The target was V-type ATP synthase subunit E from Arthrobacter.

Target sequence: MTRLPQGAEAALEPVRLALRQDAETAAARSEAEARQQAADLLGRAQAEADTIHRTAQREGEEAARAEAAASSARARRQARRTVLAEQEHLRTLLAEQVQEQVREVRRDPRYPQILQRLTAQADRVLGPMASVTESHKGGVIGTAGKRRLDLSLSTLAEQALEDSAGEVQRLWHNA

Starting minibinder sequence: MSFGSADLRMILKLLAAYKRSKEDDDDDEREEAKKILKEAVRPFVIGAFLFPDDDSVKKNIEDEK

Here is the predicted structure of the unmutated complex.
């Protein structure tokens, strides 16, 4: 029975324990470093994914707003063009009806009275030296020196339409 | 001289009705709408001829060259 061989192994136990603890410490450190590196990689990937998602969302929202605004603007312009075209068509129809009445009034029994009143008006406006003649298409033409007054029926009708143009526009605005 | 506002409103409504009747294939409806419109417009035209305004008429004066 030798204590010296056994004592030599006992003296080595502190060294073996220290080496085992050093190895365990190194392994734990290596695992901690790997976990930290993996967490950093995942964190950077998550941040990149969040950035891509927010950029795509912002760009999608901006595109949707721009398209909605453009669509709304196109619809408003089309509606206004349609309304303006209808108003112009109605102005044309009004002018046509008025000119049809102009053509018919020479057959009206009151036409001699119209001529008499237009002649009196030409005399009043141009003065006593006026020469007044019936226009080919109805109404009168007056002359006095270099002045010429056109009281033809078509001219008077056009003037009446022109004088009413502001009221026509106002009625469409309020309608 | 100008249209009265109420008369002009009625004439514009009749013009719109006549225009719509031209889109239909019913010739009798179109002719009736045209007749109604013509009778509404006539007093305006006759009034313009019987009662021309002196100030408006003076705008029709031209000087010969």
């Amino acid at each position: 029975m030798t204590r010296l061989p056994q004592g030599a192994e006992a003296a080595l136990e502190p060294v073996r324990l220290a080496l085992r603890q050093d190895a365990e410490t190194a392994a734990a450190r290596s695992e901690a470093e790997a976990r930290q590196q993996a967490a950093d990689l995942l964190g950077r990937a998550q941040a990149e994914a969040d950035t891509i998602h927010r950029t795509a969302q912002r760009e999608g929202e901006e595109a949707a707003r721009a398209e909605a605004a453009a669509s709304s603007a196109r619809a408003r312009r089309q509606a206004r063009r349609t309304v303006l075209a209808e108003q112009e068509h109605l102005r044309t129809l009004l002018a046509e009806q008025v000119q049809e009445q102009v053509r018919e009034v020479r057959r009206d029994p009151r036409y001699p009275q119209i001529l008499q009143r237009l002649t009196a008006q030409a005399d009043r406006v141009l003065g006593p030296m006026a020469s007044v003649t019936e226009s080919h298409k109805g109404g009168v033409i007056g002359t006095a020196g270099k002045r010429r007054l056109d009281l033809s029926l078509s001219t008077l009708a056009e003037q009446a339409l022109e004088d009413s143009a502001g009221e026509v526009q106002r009625l469409w605005h309020n309608a | 001289m100008s249209f009265g506002s109420a008369d002009l409103r009625m004439i514009l409504k009749l013009l719109a009705a006549y225009k719509r009747s031209k889109e239909d294939d019913d010739d009798d409806e179109r002719e009736e709408a045209k007749k109604i419109l013509k009778e509404a417009v006539r007093p305006f035209v006759i009034g313009a001829f019987l009662f021309p305004d002196d100030d408006s008429v003076k705008k029709n004066i031209e000087d010969e060259k």

Nothing was measured at the bench: all structures and effects on binding are computed predictions.

The first variant, p.Lys19Asn in binder helix 1, ranked level with the starting design, which remained the parent. Lys19 had formed a salt bridge with target Glu86 and lain against His89, Leu90 and Leu93. Asparagine kept the leucine contacts and hydrogen-bonded to Glu86 and His89, suggesting that neutral polar bonds could replace the charge pair.

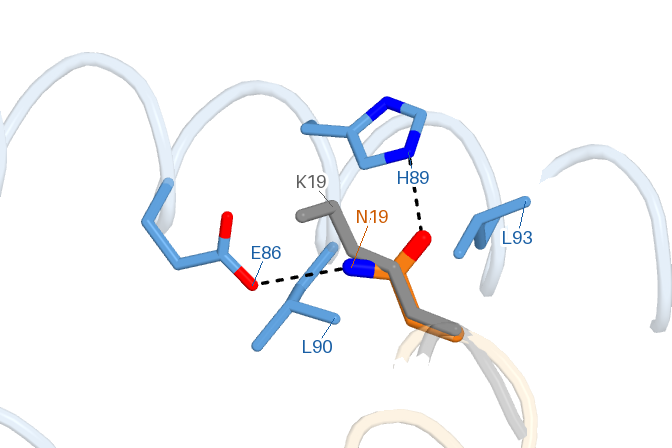
Binder p.Lys19Asn beside target Glu86, His89, Leu90 and Leu93, with the old side chain gray, the new one orange and target residues blue. In every panel, a dashed line is a polar contact in that particular model; the text counts only contacts that most of the models share.

With p.Phe49Gly in helix 2, predicted affinity fell sharply. The phenyl ring had occupied a hydrophobic patch formed by target Val105, Ile114, Leu153, Leu156 and Ala157, whereas glycine only grazed Ala160. Binder Phe51 and Pro52 found new nonpolar contacts, but these apparently could not replace the ring.

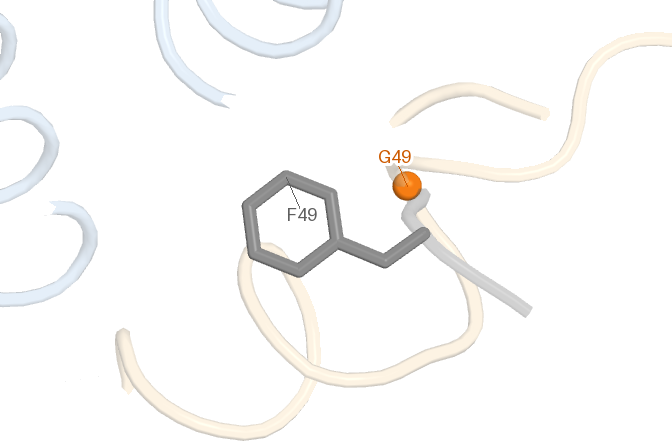
The p.Phe49Gly site, with the old binder laid onto the new pose and no target residue close enough to be drawn.

Combining p.Leu12Ile, p.Lys34Gln, p.Asp54Glu and p.Ile61Val left the ranking essentially unchanged, and the parent was kept. Ile12 still met target Val168, Leu171 and Trp172, and Val61 still met Arg147 and Leu149. Glu54 preserved the salt bridge to target Arg124 but lost the hydrogen bond to Gln121, while position 34 stayed marginal. The preserved chemistry probably explained the tolerance.

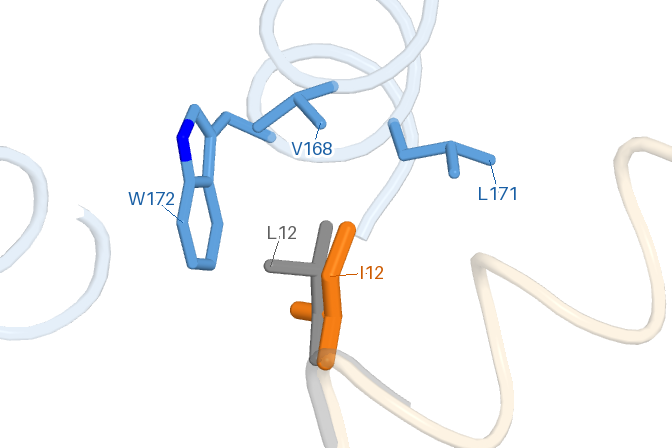
Binder p.Leu12Ile beside target Val168, Leu171 and Trp172.

The loop substitution p.Phe51Tyr brought neither a predicted gain nor a loss and was not retained. Either ring rested against target Arg117, and the added hydroxyl found no evident partner.

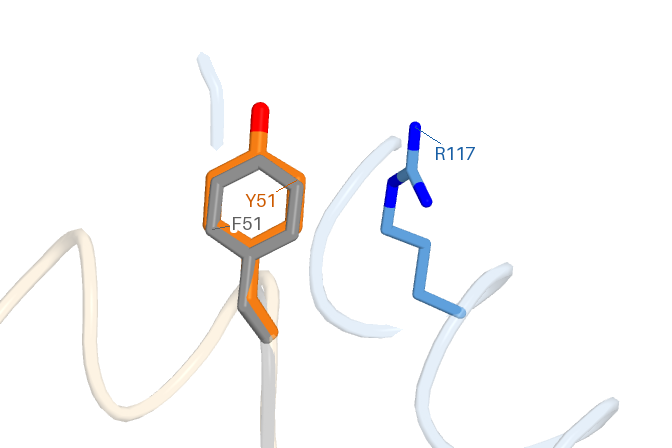
Binder p.Phe51Tyr beside target Arg117.

A variant carrying p.Arg9Val, p.Leu15Tyr, p.Ala48Glu and p.Val57Gln ranked far lower and could not be placed reliably on the target. In the parent, Arg9 had contacted target Leu171, Leu15 had met Leu93 and Leu94, Ala48 had lain near Ala160, and Val57 had touched Gln121, Leu149 and Leu151. Polar groups at these largely nonpolar sites may have been costly, but no single cause could be assigned.

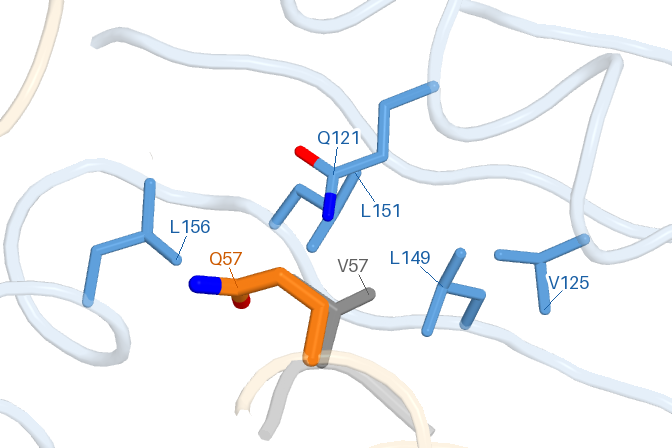
Binder p.Val57Gln with target Gln121, Val125, Leu149, Leu151 and Leu156.

Together, p.Leu8Lys, p.Leu12Ala, p.Lys34Glu and p.Ser56Gly produced a large predicted loss. Lys8 gained a salt bridge to target Glu167 but gave up Val168, and Ala12 no longer reached Val168, Leu171 or Trp172. Glu34 made no lasting contact, while the Gly56 backbone hydrogen-bonded to target Gln159. Weaker hydrophobic packing by helix 1 was a plausible cause, although it was not isolated.

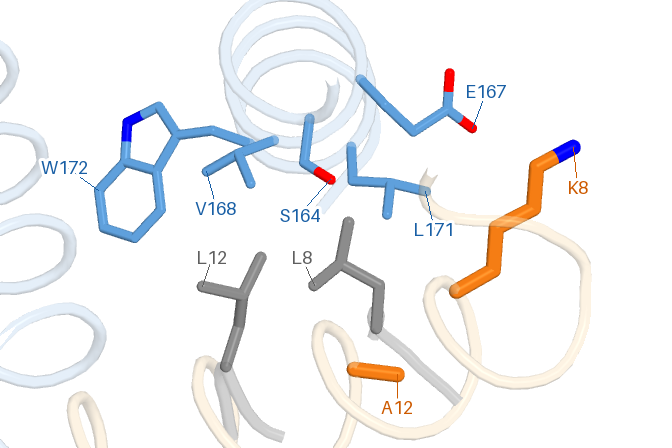
Binder p.Leu8Lys and p.Leu12Ala with target Ser164, Glu167, Val168, Leu171 and Trp172.

The set p.Lys19Met, p.Val45Thr, p.Ala48Ser and p.Glu62Arg was far inferior by the score and yielded no dependable binding geometry. Methionine could not pair with target Glu86 as lysine had, and threonine added a hydroxyl where Val45 had met target Val98 and Gln101. Ser48 altered a marginal site, and Arg62 put a positive charge where the binder strand had paired with target Arg148. Any of these could have contributed.

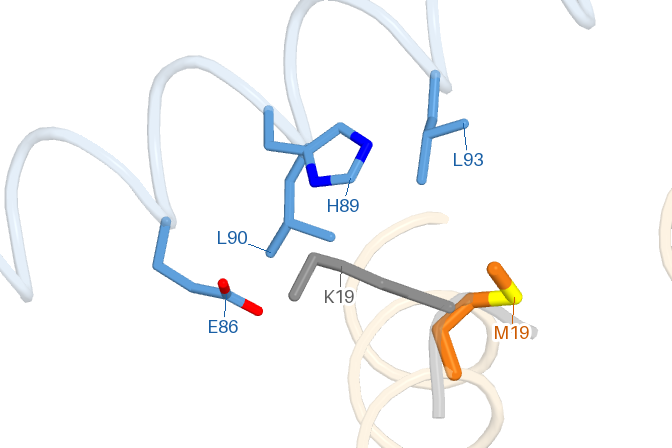
Binder p.Lys19Met, with the variant laid onto the parent's pose, beside target Glu86, His89, Leu90 and Leu93.

On its own, p.Val41Ala made the modelled interface deteriorate severely. Val41 in helix 2 had sat against target Gln97 and Val98, whereas alanine merely brushed Gln101. Further along, binder Phe49 lost target Ile114 and Leu50 lost its packing against Arg117, suggesting that the valine helped to seat the whole helix.

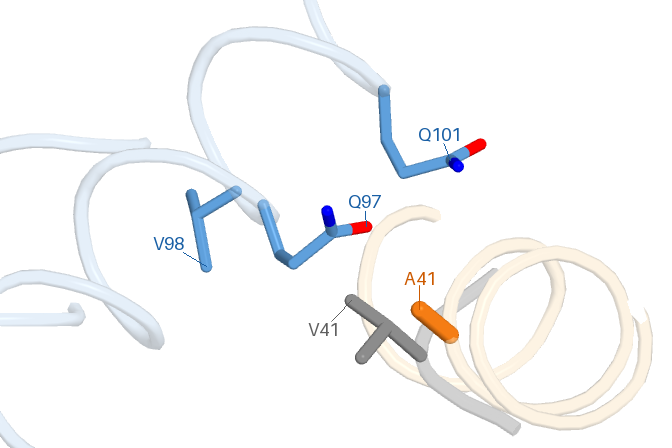
Binder p.Val41Ala beside target Gln97, Val98 and Gln101.

Predicted affinity fell with p.Leu15Arg, p.Arg42Glu, p.Phe44Val and p.Ile61Leu. Arg15 left target Leu93 and Leu94 for Trp172, which binder Leu12 ceased to contact. Glu42 forfeited the salt bridges to target Glu104 and Asp108, while Val44 and Leu61 kept their predecessors' partners. The changes of charge therefore seemed the likelier causes, though neither was tested alone.

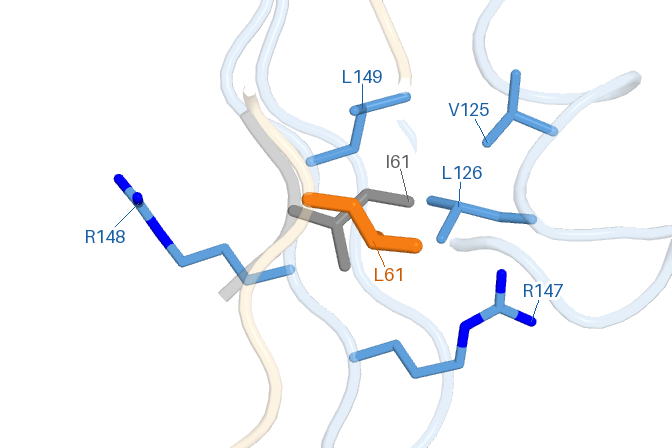
Binder p.Ile61Leu with target Val125, Leu126, Arg147, Arg148 and Leu149.

The single substitution p.Leu15Trp also ranked below the parent. The indole contacted target Glu86, His89, Leu90 and Trp172 in place of Leu93 and Leu94, and binder Lys19 lost its packing against Glu86 and His89. The larger ring apparently fitted the leucine site poorly and encroached on a neighbour's contacts.

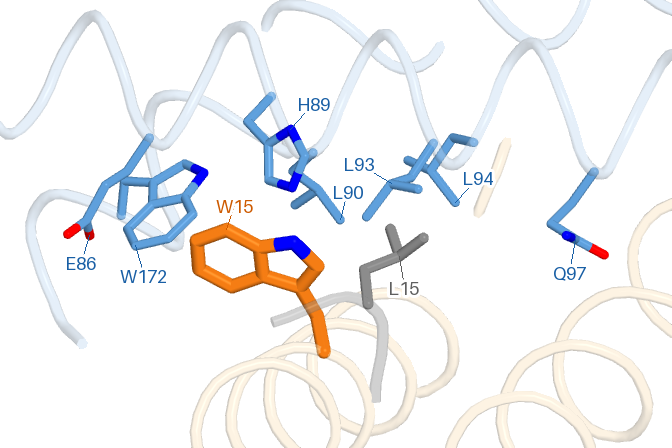
Binder p.Leu15Trp with target Glu86, His89, Leu90, Leu93, Leu94, Gln97 and Trp172.

For p.Lys19His, the result was a predicted loss. Histidine replaced the salt bridge to target Glu86 with a hydrogen bond and stayed against His89, Leu90 and Leu93. Because asparagine had been tolerated, the missing charge was not a sufficient explanation. Distant contacts with target Gln101, Arg117 and Gln121 were lost, but the local contacts did not show why.

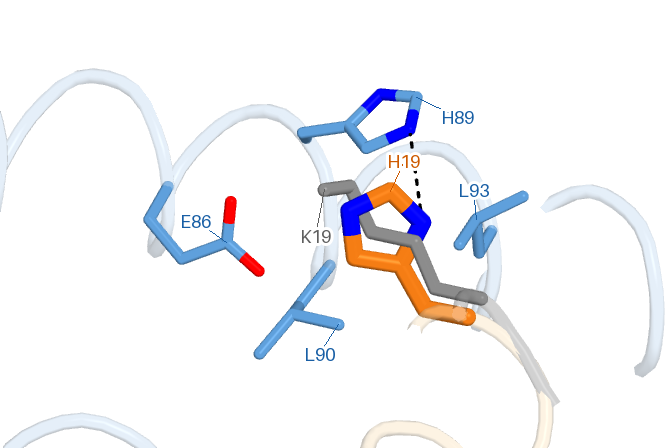
Binder p.Lys19His beside target Glu86, His89, Leu90 and Leu93.

With p.Phe44Ala in helix 2, the modelled interface improved, and this variant became the parent. Phe44 had touched target Ala160, whereas alanine made no persistent contact. However, binder Met1 now lay against target Leu156 and Ala160 and hydrogen-bonded through its backbone to Asp163, and Phe3 met Val98, Ala160 and Leu161. Removing the ring may have made room for the binder's N-terminus, outweighing some lost contacts with target Gln101 and Arg117.

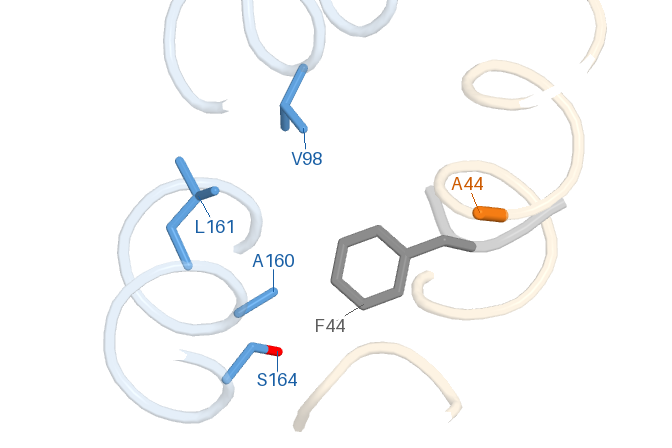
Binder p.Phe44Ala with target Val98, Ala160, Leu161 and Ser164.

Introducing p.Glu23Arg into the new parent made no appreciable difference to the ranking, and it was not carried forward. Neither side chain at this helix 1 position engaged the target consistently, which probably explained why the charge reversal mattered so little.

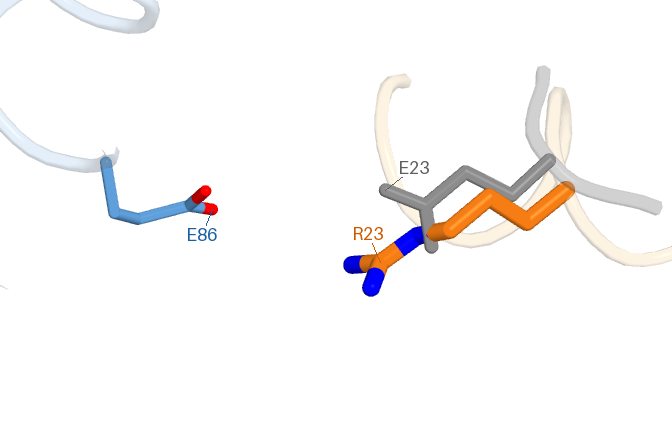
Binder p.Glu23Arg with target Glu86.

The combination of p.Phe3Tyr, p.Leu15Phe, p.Ala16Leu and p.Arg42Gln ranked far below the parent, with no trustworthy model of the complex. Tyr3 added a hydroxyl at the nonpolar site formed by target Val98, Ala160 and Leu161. Phe15 and Leu16 added bulk near target Leu90, Leu93 and Leu94, and Gln42 removed the charge that had paired with Asp108. Their separate effects remained unresolved.

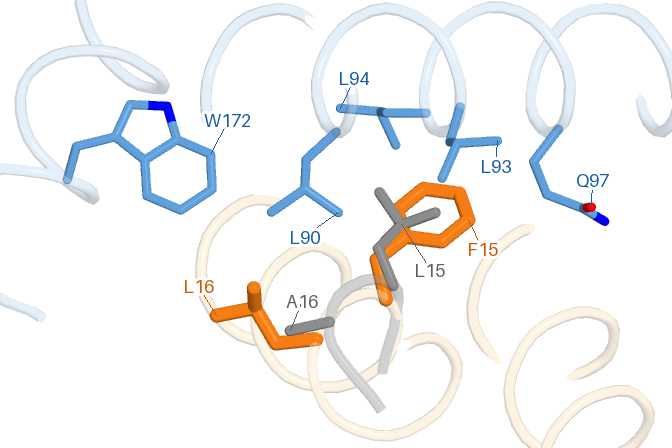
Binder p.Leu15Phe and p.Ala16Leu with target Leu90, Leu93, Leu94, Gln97 and Trp172.

Predicted affinity rose with p.Pro43Glu, p.Ile46Val, p.Leu50Met and p.Glu64Asn, and all were carried into a new parent. Pro43 had made no stable contact, but Glu43 formed a salt bridge with target Arg110. Val46 kept target Arg110 and Ile114 while releasing Val105 and Asp108. Met50 lay along target Gln113, Ile114 and Arg117, and Asn64 preserved the backbone pairing with Lys146. The new charge pair and a more regular helix without proline may have helped, but no substitution could be credited individually.

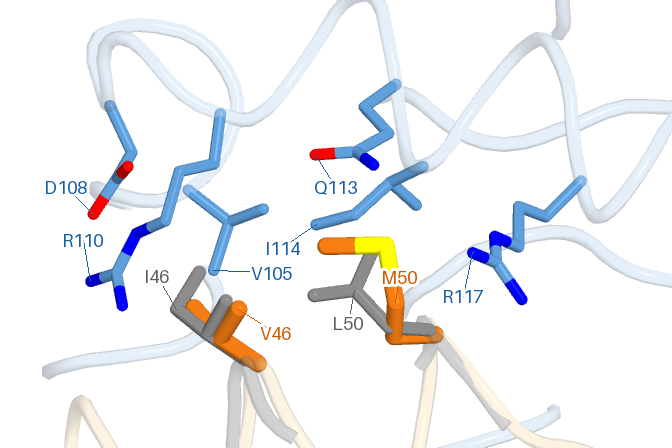
Binder p.Leu50Met and p.Ile46Val with target Val105, Asp108, Arg110, Gln113, Ile114 and Arg117.

A large predicted loss followed p.Phe3Tyr, p.Val41Tyr, p.Met50Arg and p.Ser56Asn, and the binder's position became uncertain. Tyr3 again added polarity near target Leu161, and Tyr41 may have crowded Gln97, Val98 and Gln101, where valine had fitted. Arg50 placed a positive charge by target Ile114 and Arg117, while Asn56 replaced a residue whose backbone had bonded to Gln159. The responsible substitution could not be identified.

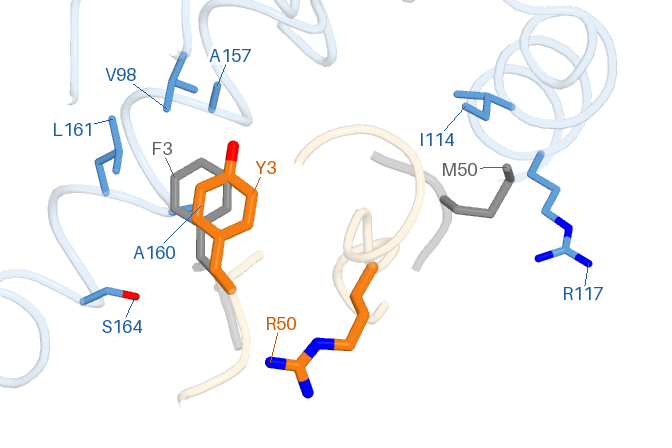
Binder p.Phe3Tyr and p.Met50Arg with target Val98, Ile114, Arg117, Ala157, Ala160, Leu161 and Ser164.

The best design overall carried p.Pro43Glu, p.Phe44Ala, p.Ile46Val, p.Leu50Met and p.Glu64Asn. It ranked far above the starting design, and its interface was predicted with confidence.

Final sequence: MSFGSADLRMILKLLAAYKRSKEDDDDDEREEAKKILKEAVREAVVGAFMFPDDDSVKKNIEDNK

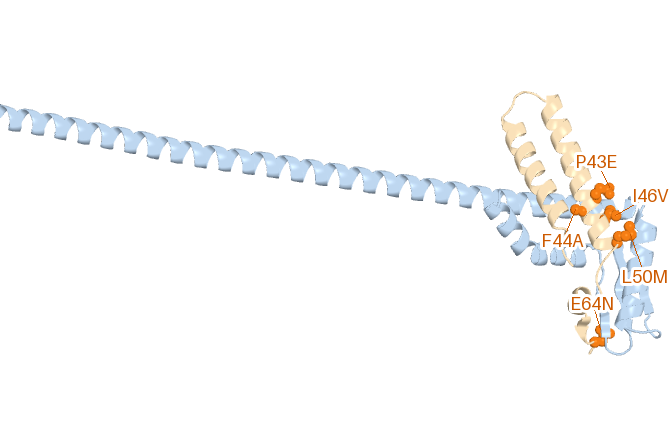
The final complex, with the target pale blue, the binder pale orange and side chains that differ from the start as orange spheres.

The predictions favored a binder that covered the target's hydrophobic surfaces with side chains of matching size. The clearest cases were binder Phe49 in the patch around target Val105, Ile114, Leu153 and Leu156, Val41 against Gln97 and Val98, and Leu15 against Leu93 and Leu94. A small residue was favored at binder position 44, with Met1 and Phe3 covering the area around target Ala160. Combined variants gave weaker support for aliphatic residues at binder positions 8 and 12, facing target Val168, and for leucine or methionine at position 50.

Around this core, the best model paired binder Arg42 with target Asp108, Glu43 with Arg110, and Asp54 with Arg124, and joined the backbone of binder residues 60, 62 and 64 to target Asp150, Arg148 and Lys146. Binder position 19, facing target Glu86, accepted lysine or asparagine. The predictions disfavored shrinking binder Phe49 or Val41, tryptophan at position 15 and histidine at position 19, and, less directly, polar or charged groups at the hydrophobic sites.